# A minibinder for a Nitratireductor transcription activator

The target was the effector binding domain of a bacterial transcription activator from Nitratireductor.

Target sequence: MNFELTERDAQTLFGMIWQGSHEEAARGEVKKVISLMEALRQKAVAAVGEDGGEYEHSGLIGISRNDRPYGFRYLVALPAALAAHVSHEDMRGHDFPRMSFATAWHGAEDGDVFSHYQSMSDWIEAQGLQWARRVLHHREEYTAPAILQGAPVLRLMMPVEKS

Starting binder sequence: RRRRRRRDDDDDDDDKEEFRRFLKKMLDLFQNGDFPPDFAHFLFNIADSIERFAKRLGISSREIRKALKKAKKSPSFSAIKKLARVLLRSI

All structures and binding effects described here were computed, and none were measured.

## The binder's central loop and neighbouring helices

The first variant combined F35->V, in the binder's central loop, with I46->Q, in its second helix, and the predicted change in binding was a decrease. Both mutations reduced hydrophobic surface, but neither the starting design nor the variant could be placed reliably on the target, so no contact explained the loss.

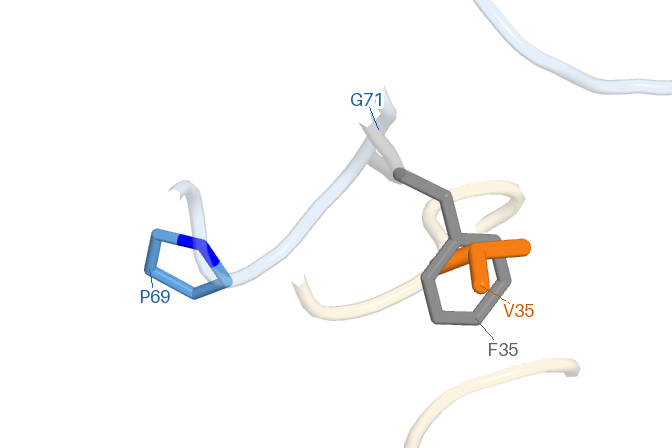
F35->V near target P69 and G71, with the old binder laid onto the new pose, the old side chain in gray, the new one in orange and target residues in blue. Dashes in these pictures mark polar contacts in a single prediction; the text goes by what most predictions agree on, which may be fewer bonds.

S49->T, in the second helix, made predicted binding weaker. Threonine kept the hydroxyl and added a methyl group, but the binding mode stayed uncertain and offered no explanation.

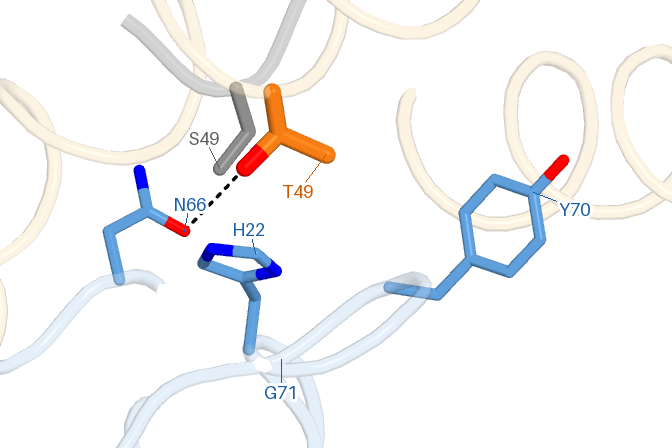
S49->T with target H22, N66, Y70 and G71.

Given E18->D in the first helix, D38->N in the loop and L43->F in the second helix, the next variant was expected to fall short of its parent, still the starting design. It shortened one acid, neutralized another and enlarged a hydrophobic side chain without settling on the target.

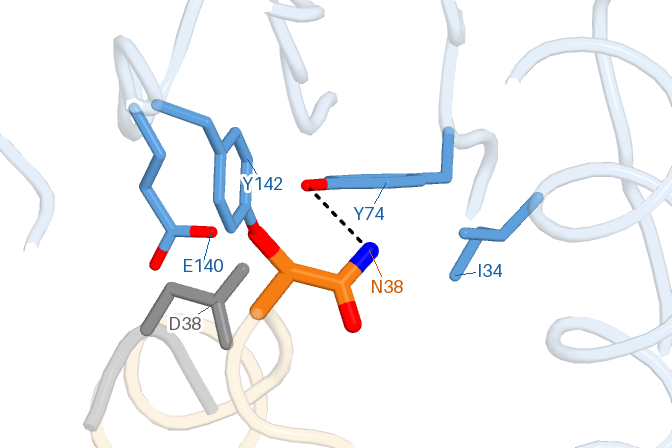
D38->N near target I34, Y74, E140 and Y142, with the old binder laid onto the new pose.

Judged against the parent, the A40->G variant had a looser predicted hold. Removing the methyl group may have made the loop more flexible, though there were no dependable contacts to compare.

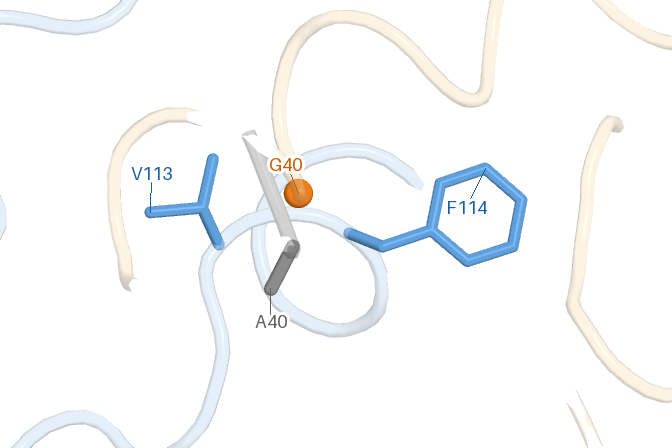
A40->G with target V113 and F114.

When I64->V was introduced into the third helix, modelled binding weakened. The side chain became one carbon smaller, but with the pose still unresolved the cause was unclear.

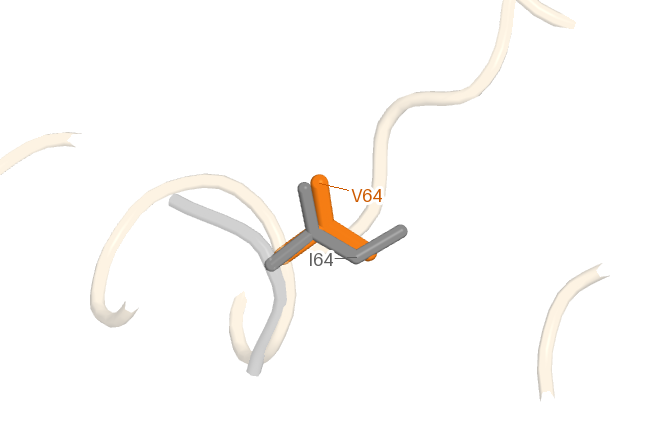
I64->V, with the old binder laid onto the new pose and no target residue close enough to draw.

For F19->Y and L29->V in the first helix, together with F35->W in the loop, the predicted change in binding was an increase. A well-defined pose appeared, with binder W35 resting against target A26, while binder Y19 and V29 made no consistent target contact. The broad indole ring may have helped seat the loop, but the three mutations were not tested separately. This variant became the parent.

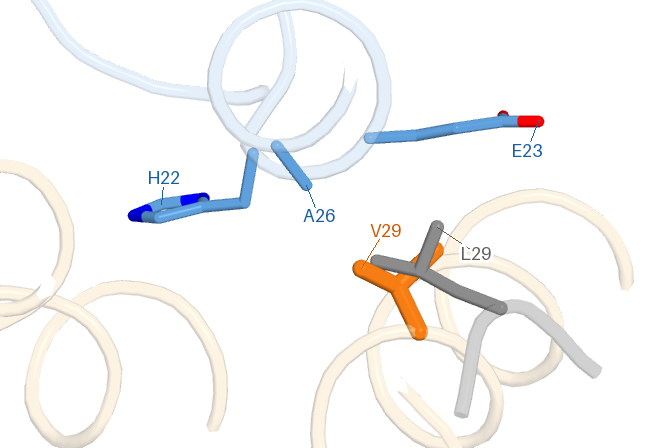
L29->V with target H22, E23 and A26.

## The loop's exit and the second helix

A40->S with L43->V made predicted binding weaker. In the parent, binder A40 grazed target V113 and F114, and binder L43 lay against target H22. The variant had no reliable pose. A hydroxyl beside nonpolar groups could have been unfavorable, as could a shorter, branched side chain less suited to a helix.

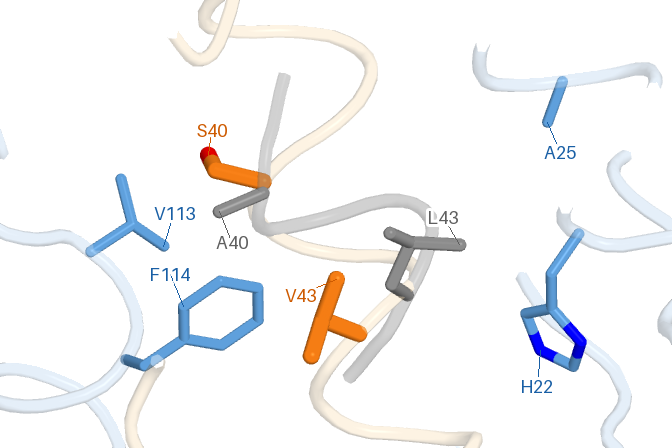
A40->S and L43->V with target H22, A25, V113 and F114.

Given L43->A, D48->I and, in the fourth helix, I80->E, the variant was expected to fall far short of the parent. Binder L43 had touched target H22, binder D48 had met target N66 and formed a salt bridge with target R133, and binder I80 had packed against target F114. The mutations trimmed a hydrophobic side chain, removed the bridging charge and put an acid where an aromatic ring had been covered. Any of these might have contributed to the loss of a defined pose.

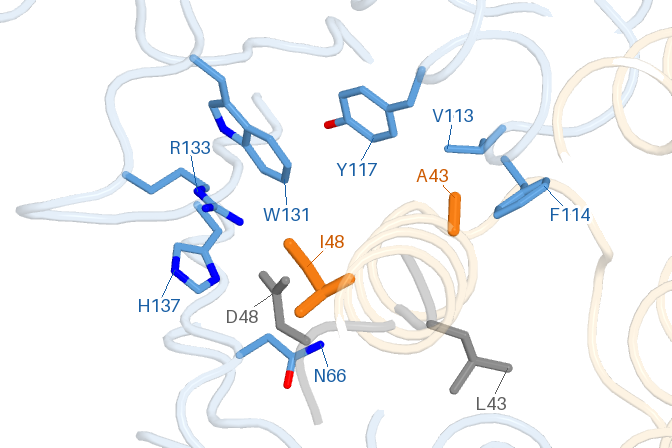
D48->I and L43->A with target N66, V113, F114, Y117, W131, R133 and H137.

Compared with the parent, the variant carrying H41->L in the loop and R56->K in the second helix had a looser predicted hold. Binder H41 had leaned on target V113 and E140, with a backbone hydrogen bond to target H138, while binder R56 only brushed target P69. The pose became uncertain. Leucine may have suited the polar surroundings of position 41 poorly, although the lysine could also have mattered.

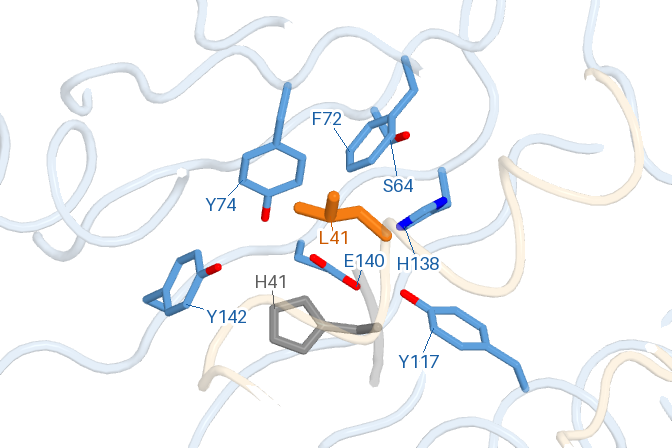
H41->L near target Y117, H138, E140 and Y142, with the variant laid onto the earlier design's pose.

When W35->E and H41->G were introduced into the loop, modelled binding improved. Binder E35 made no lasting contact where tryptophan had touched target A26. Binder G41 gave up the histidine's contacts and made a backbone hydrogen bond to target E140.

The binder also shifted. Its D38 and F39 came against target V30, and D38 hydrogen-bonded to the backbone of target K31. Meanwhile, binder F42 left target V30 and Y74, and binder N45 lost a hydrogen bond to target H22. Glycine's small size and backbone freedom plausibly let the loop reseat, though its effect could not be separated from the glutamate's. Both mutations were carried forward.

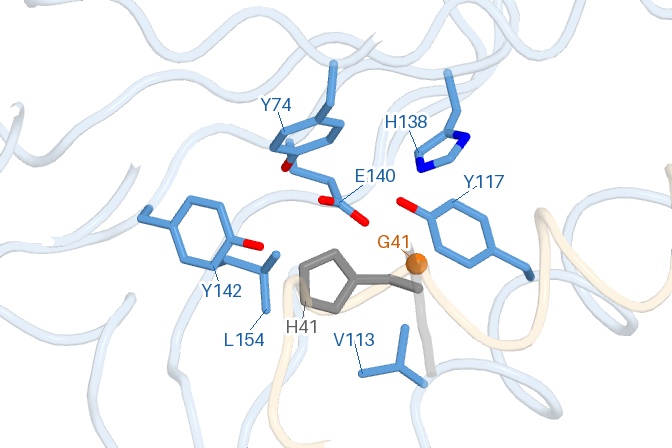
H41->G with target V113, H138, E140 and Y142.

For F44->I, in the second helix, the predicted change in binding was a decrease. The phenylalanine had nestled among target F114, Y117, W131, H137, H138 and M158. Isoleucine retained Y117, W131 and H137 but no longer reached the others. Elsewhere, binder A40 lost contact with target Y142, and the easing of a close approach between positively charged binder R52 and target R133 did not compensate. This largely aromatic pocket appeared to need a broad, flat ring as well as hydrophobicity.

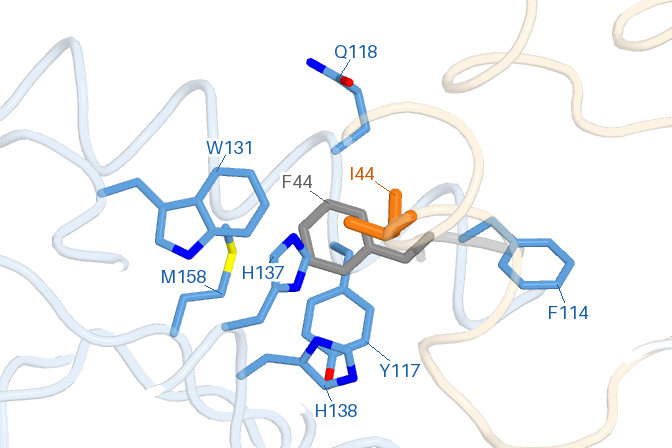
F44->I with target F114, Y117, W131, H137, H138 and M158.

F53->H, farther along the same helix, made predicted binding stronger. Phenylalanine had rested on target R68 and P69, whereas histidine lay against target Y70. Binder D28 gained a salt bridge with target R27. Binder N45 formed hydrogen bonds to target H22 and N66, giving up its earlier backbone bond and packing with N66 and its bond to target H137. A smaller, more polar ring may have fitted this target loop better and let nearby contacts adjust. H53 was kept.

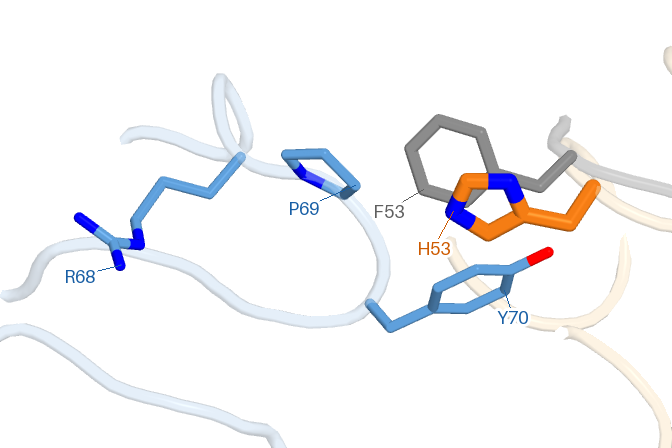
F53->H with target R68, P69 and Y70.

## The binder's loops and the middle of its second helix

Given D34->Y in the central loop, the variant was expected to surpass the parent. The aspartate had no steady partner, but tyrosine packed against target A26. Next to it, binder E35 formed backbone-to-backbone hydrogen bonds with target A26 and G28. Binder P37 came against target V30, while binder D38 lost its contacts with target G28 and V30. Covering the small nonpolar alanine with a ring may have helped align the two backbones. This variant became the parent.

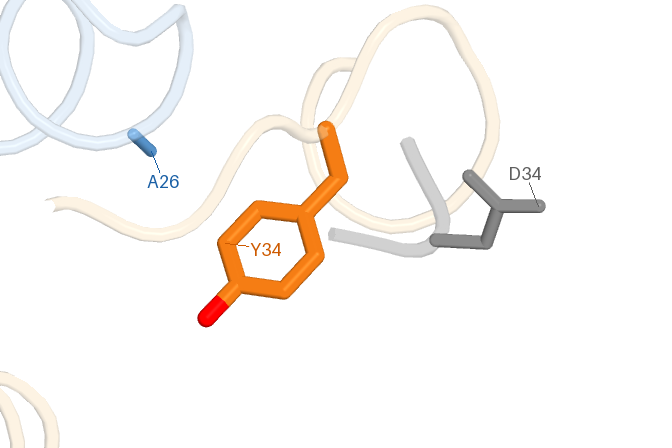
D34->Y with target A26, the old binder laid onto the new pose.

Judged against that parent, the variant with F39->T and G41->K in the same loop had a far looser predicted hold. Binder F39 had occupied a hydrophobic patch made of target V30, I34, F72 and Y74, and binder G41 had maintained its backbone bond to target E140. No dependable pose remained. Threonine was probably too small and polar for the patch, and lysine may have crowded the reseated loop despite the nearby acid. Their separate costs were unknown.

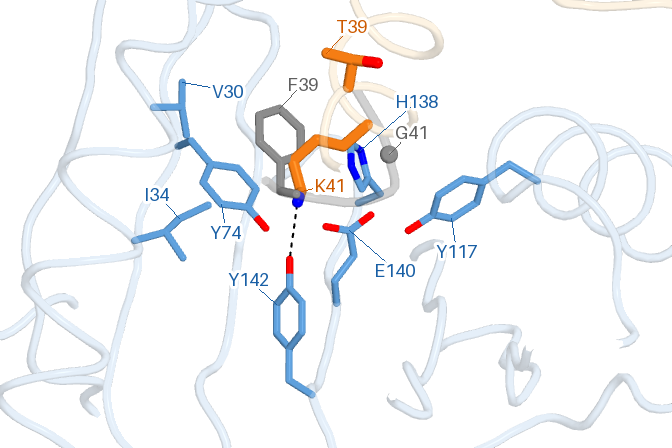
G41->K and F39->T with target V30, I34, Y74, H138 and E140.

When P75->G was introduced into the loop before the fourth helix, modelled binding stayed about the same. Proline had packed against target F114, S115 and Q118, whereas glycine only skimmed target D112, F114 and S115. Binder K73 gained a backbone hydrogen bond to target S115, which may have offset the lost packing. The parent retained P75.

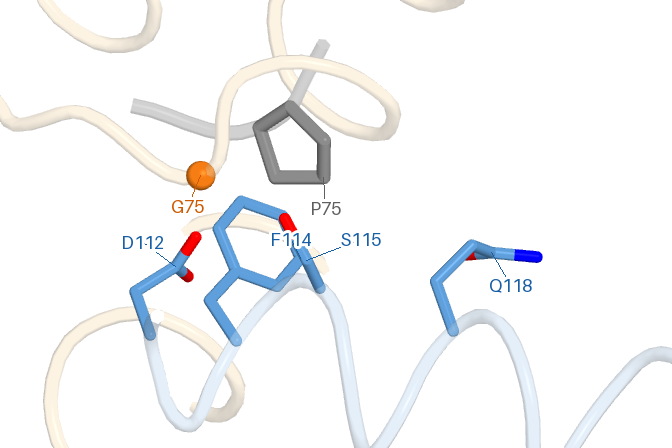
P75->G with target D112, F114, S115 and Q118.

For N45->L with S49->T, one turn apart on the second helix, the predicted change in binding was an increase. Binder N45 had hydrogen-bonded to target H22, S64 and N66 and touched target F72. Leucine exchanged those bonds for packing against target N66, F72, H137 and H138. Binder S49 had only grazed target H22, but threonine packed against it and hydrogen-bonded to both H22 and target N66. Binder H53 also gained a hydrogen bond to the backbone of target P69.

Leucine thus seemed to fill an aromatic recess while threonine took over polar partners from the asparagine. S49->T alone had lowered predicted binding in the starting design, so any benefit probably depended on the established pose, the leucine or both. Both mutations were kept.

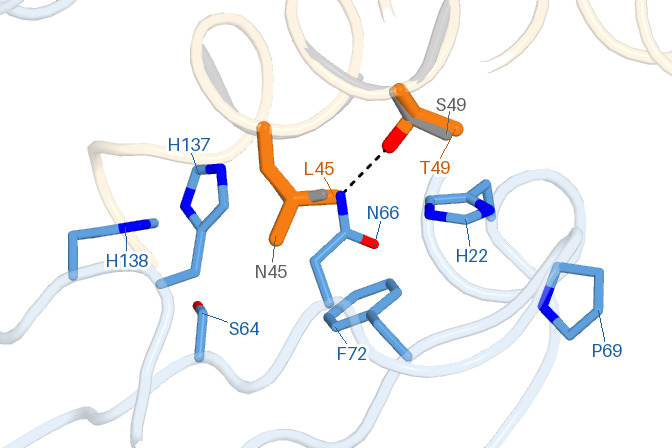
N45->L and S49->T with target H22, S64, N66, P69, F72, H137 and H138.

## The assembled interface

That last variant was the best overall, with a confidently modelled interface and far stronger predicted binding than the start. It carried F19->Y, L29->V, D34->Y, F35->E (by way of tryptophan), H41->G, N45->L, S49->T and F53->H.

Final binder sequence: RRRRRRRDDDDDDDDKEEYRRFLKKMLDVFQNGYEPPDFAGFLFLIADTIERHAKRLGISSREIRKALKKAKKSPSFSAIKKLARVLLRSI

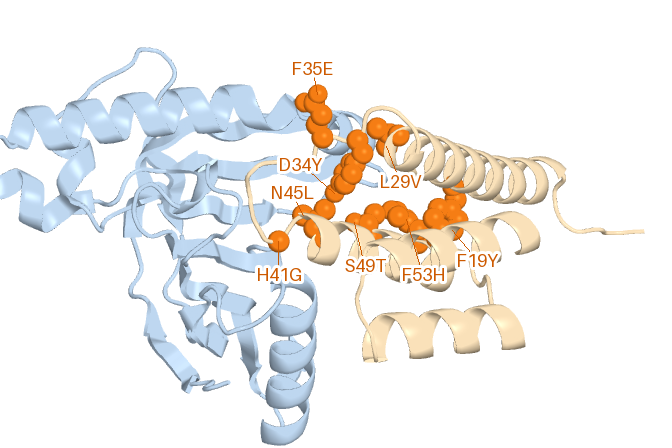
The final complex, with the target in pale blue, the binder in pale orange and side chains that differ from the start as orange spheres.

The predictions favored an interface carried by the binder's central loop and second helix. Single mutations supported a large aromatic ring at binder position 44, in the pocket around target F114, Y117 and W131; tyrosine at 34, over target A26; and histidine at 53, beside target P69 and Y70.

Less direct evidence, from combined mutations and final contacts, favored phenylalanine at binder position 39 against target V30, F72 and Y74, and small residues at 40 and 41, whose backbones bonded to target E140. It also pointed to leucine at 45 paired with threonine at 49, an acid at 48 facing target R133, and hydrophobic side chains at 43 and 80 against target F114. Binder position 75 tolerated either proline or glycine.

The predictions argued against shrinking the ring at binder position 44. The most damaging combinations put threonine at 39 with lysine at 41, or removed the acid at 48 along with the hydrophobic bulk at 43 and 80. The favored designs kept the aromatic patches covered while placing backbone groups and polar side chains where the target offered them partners.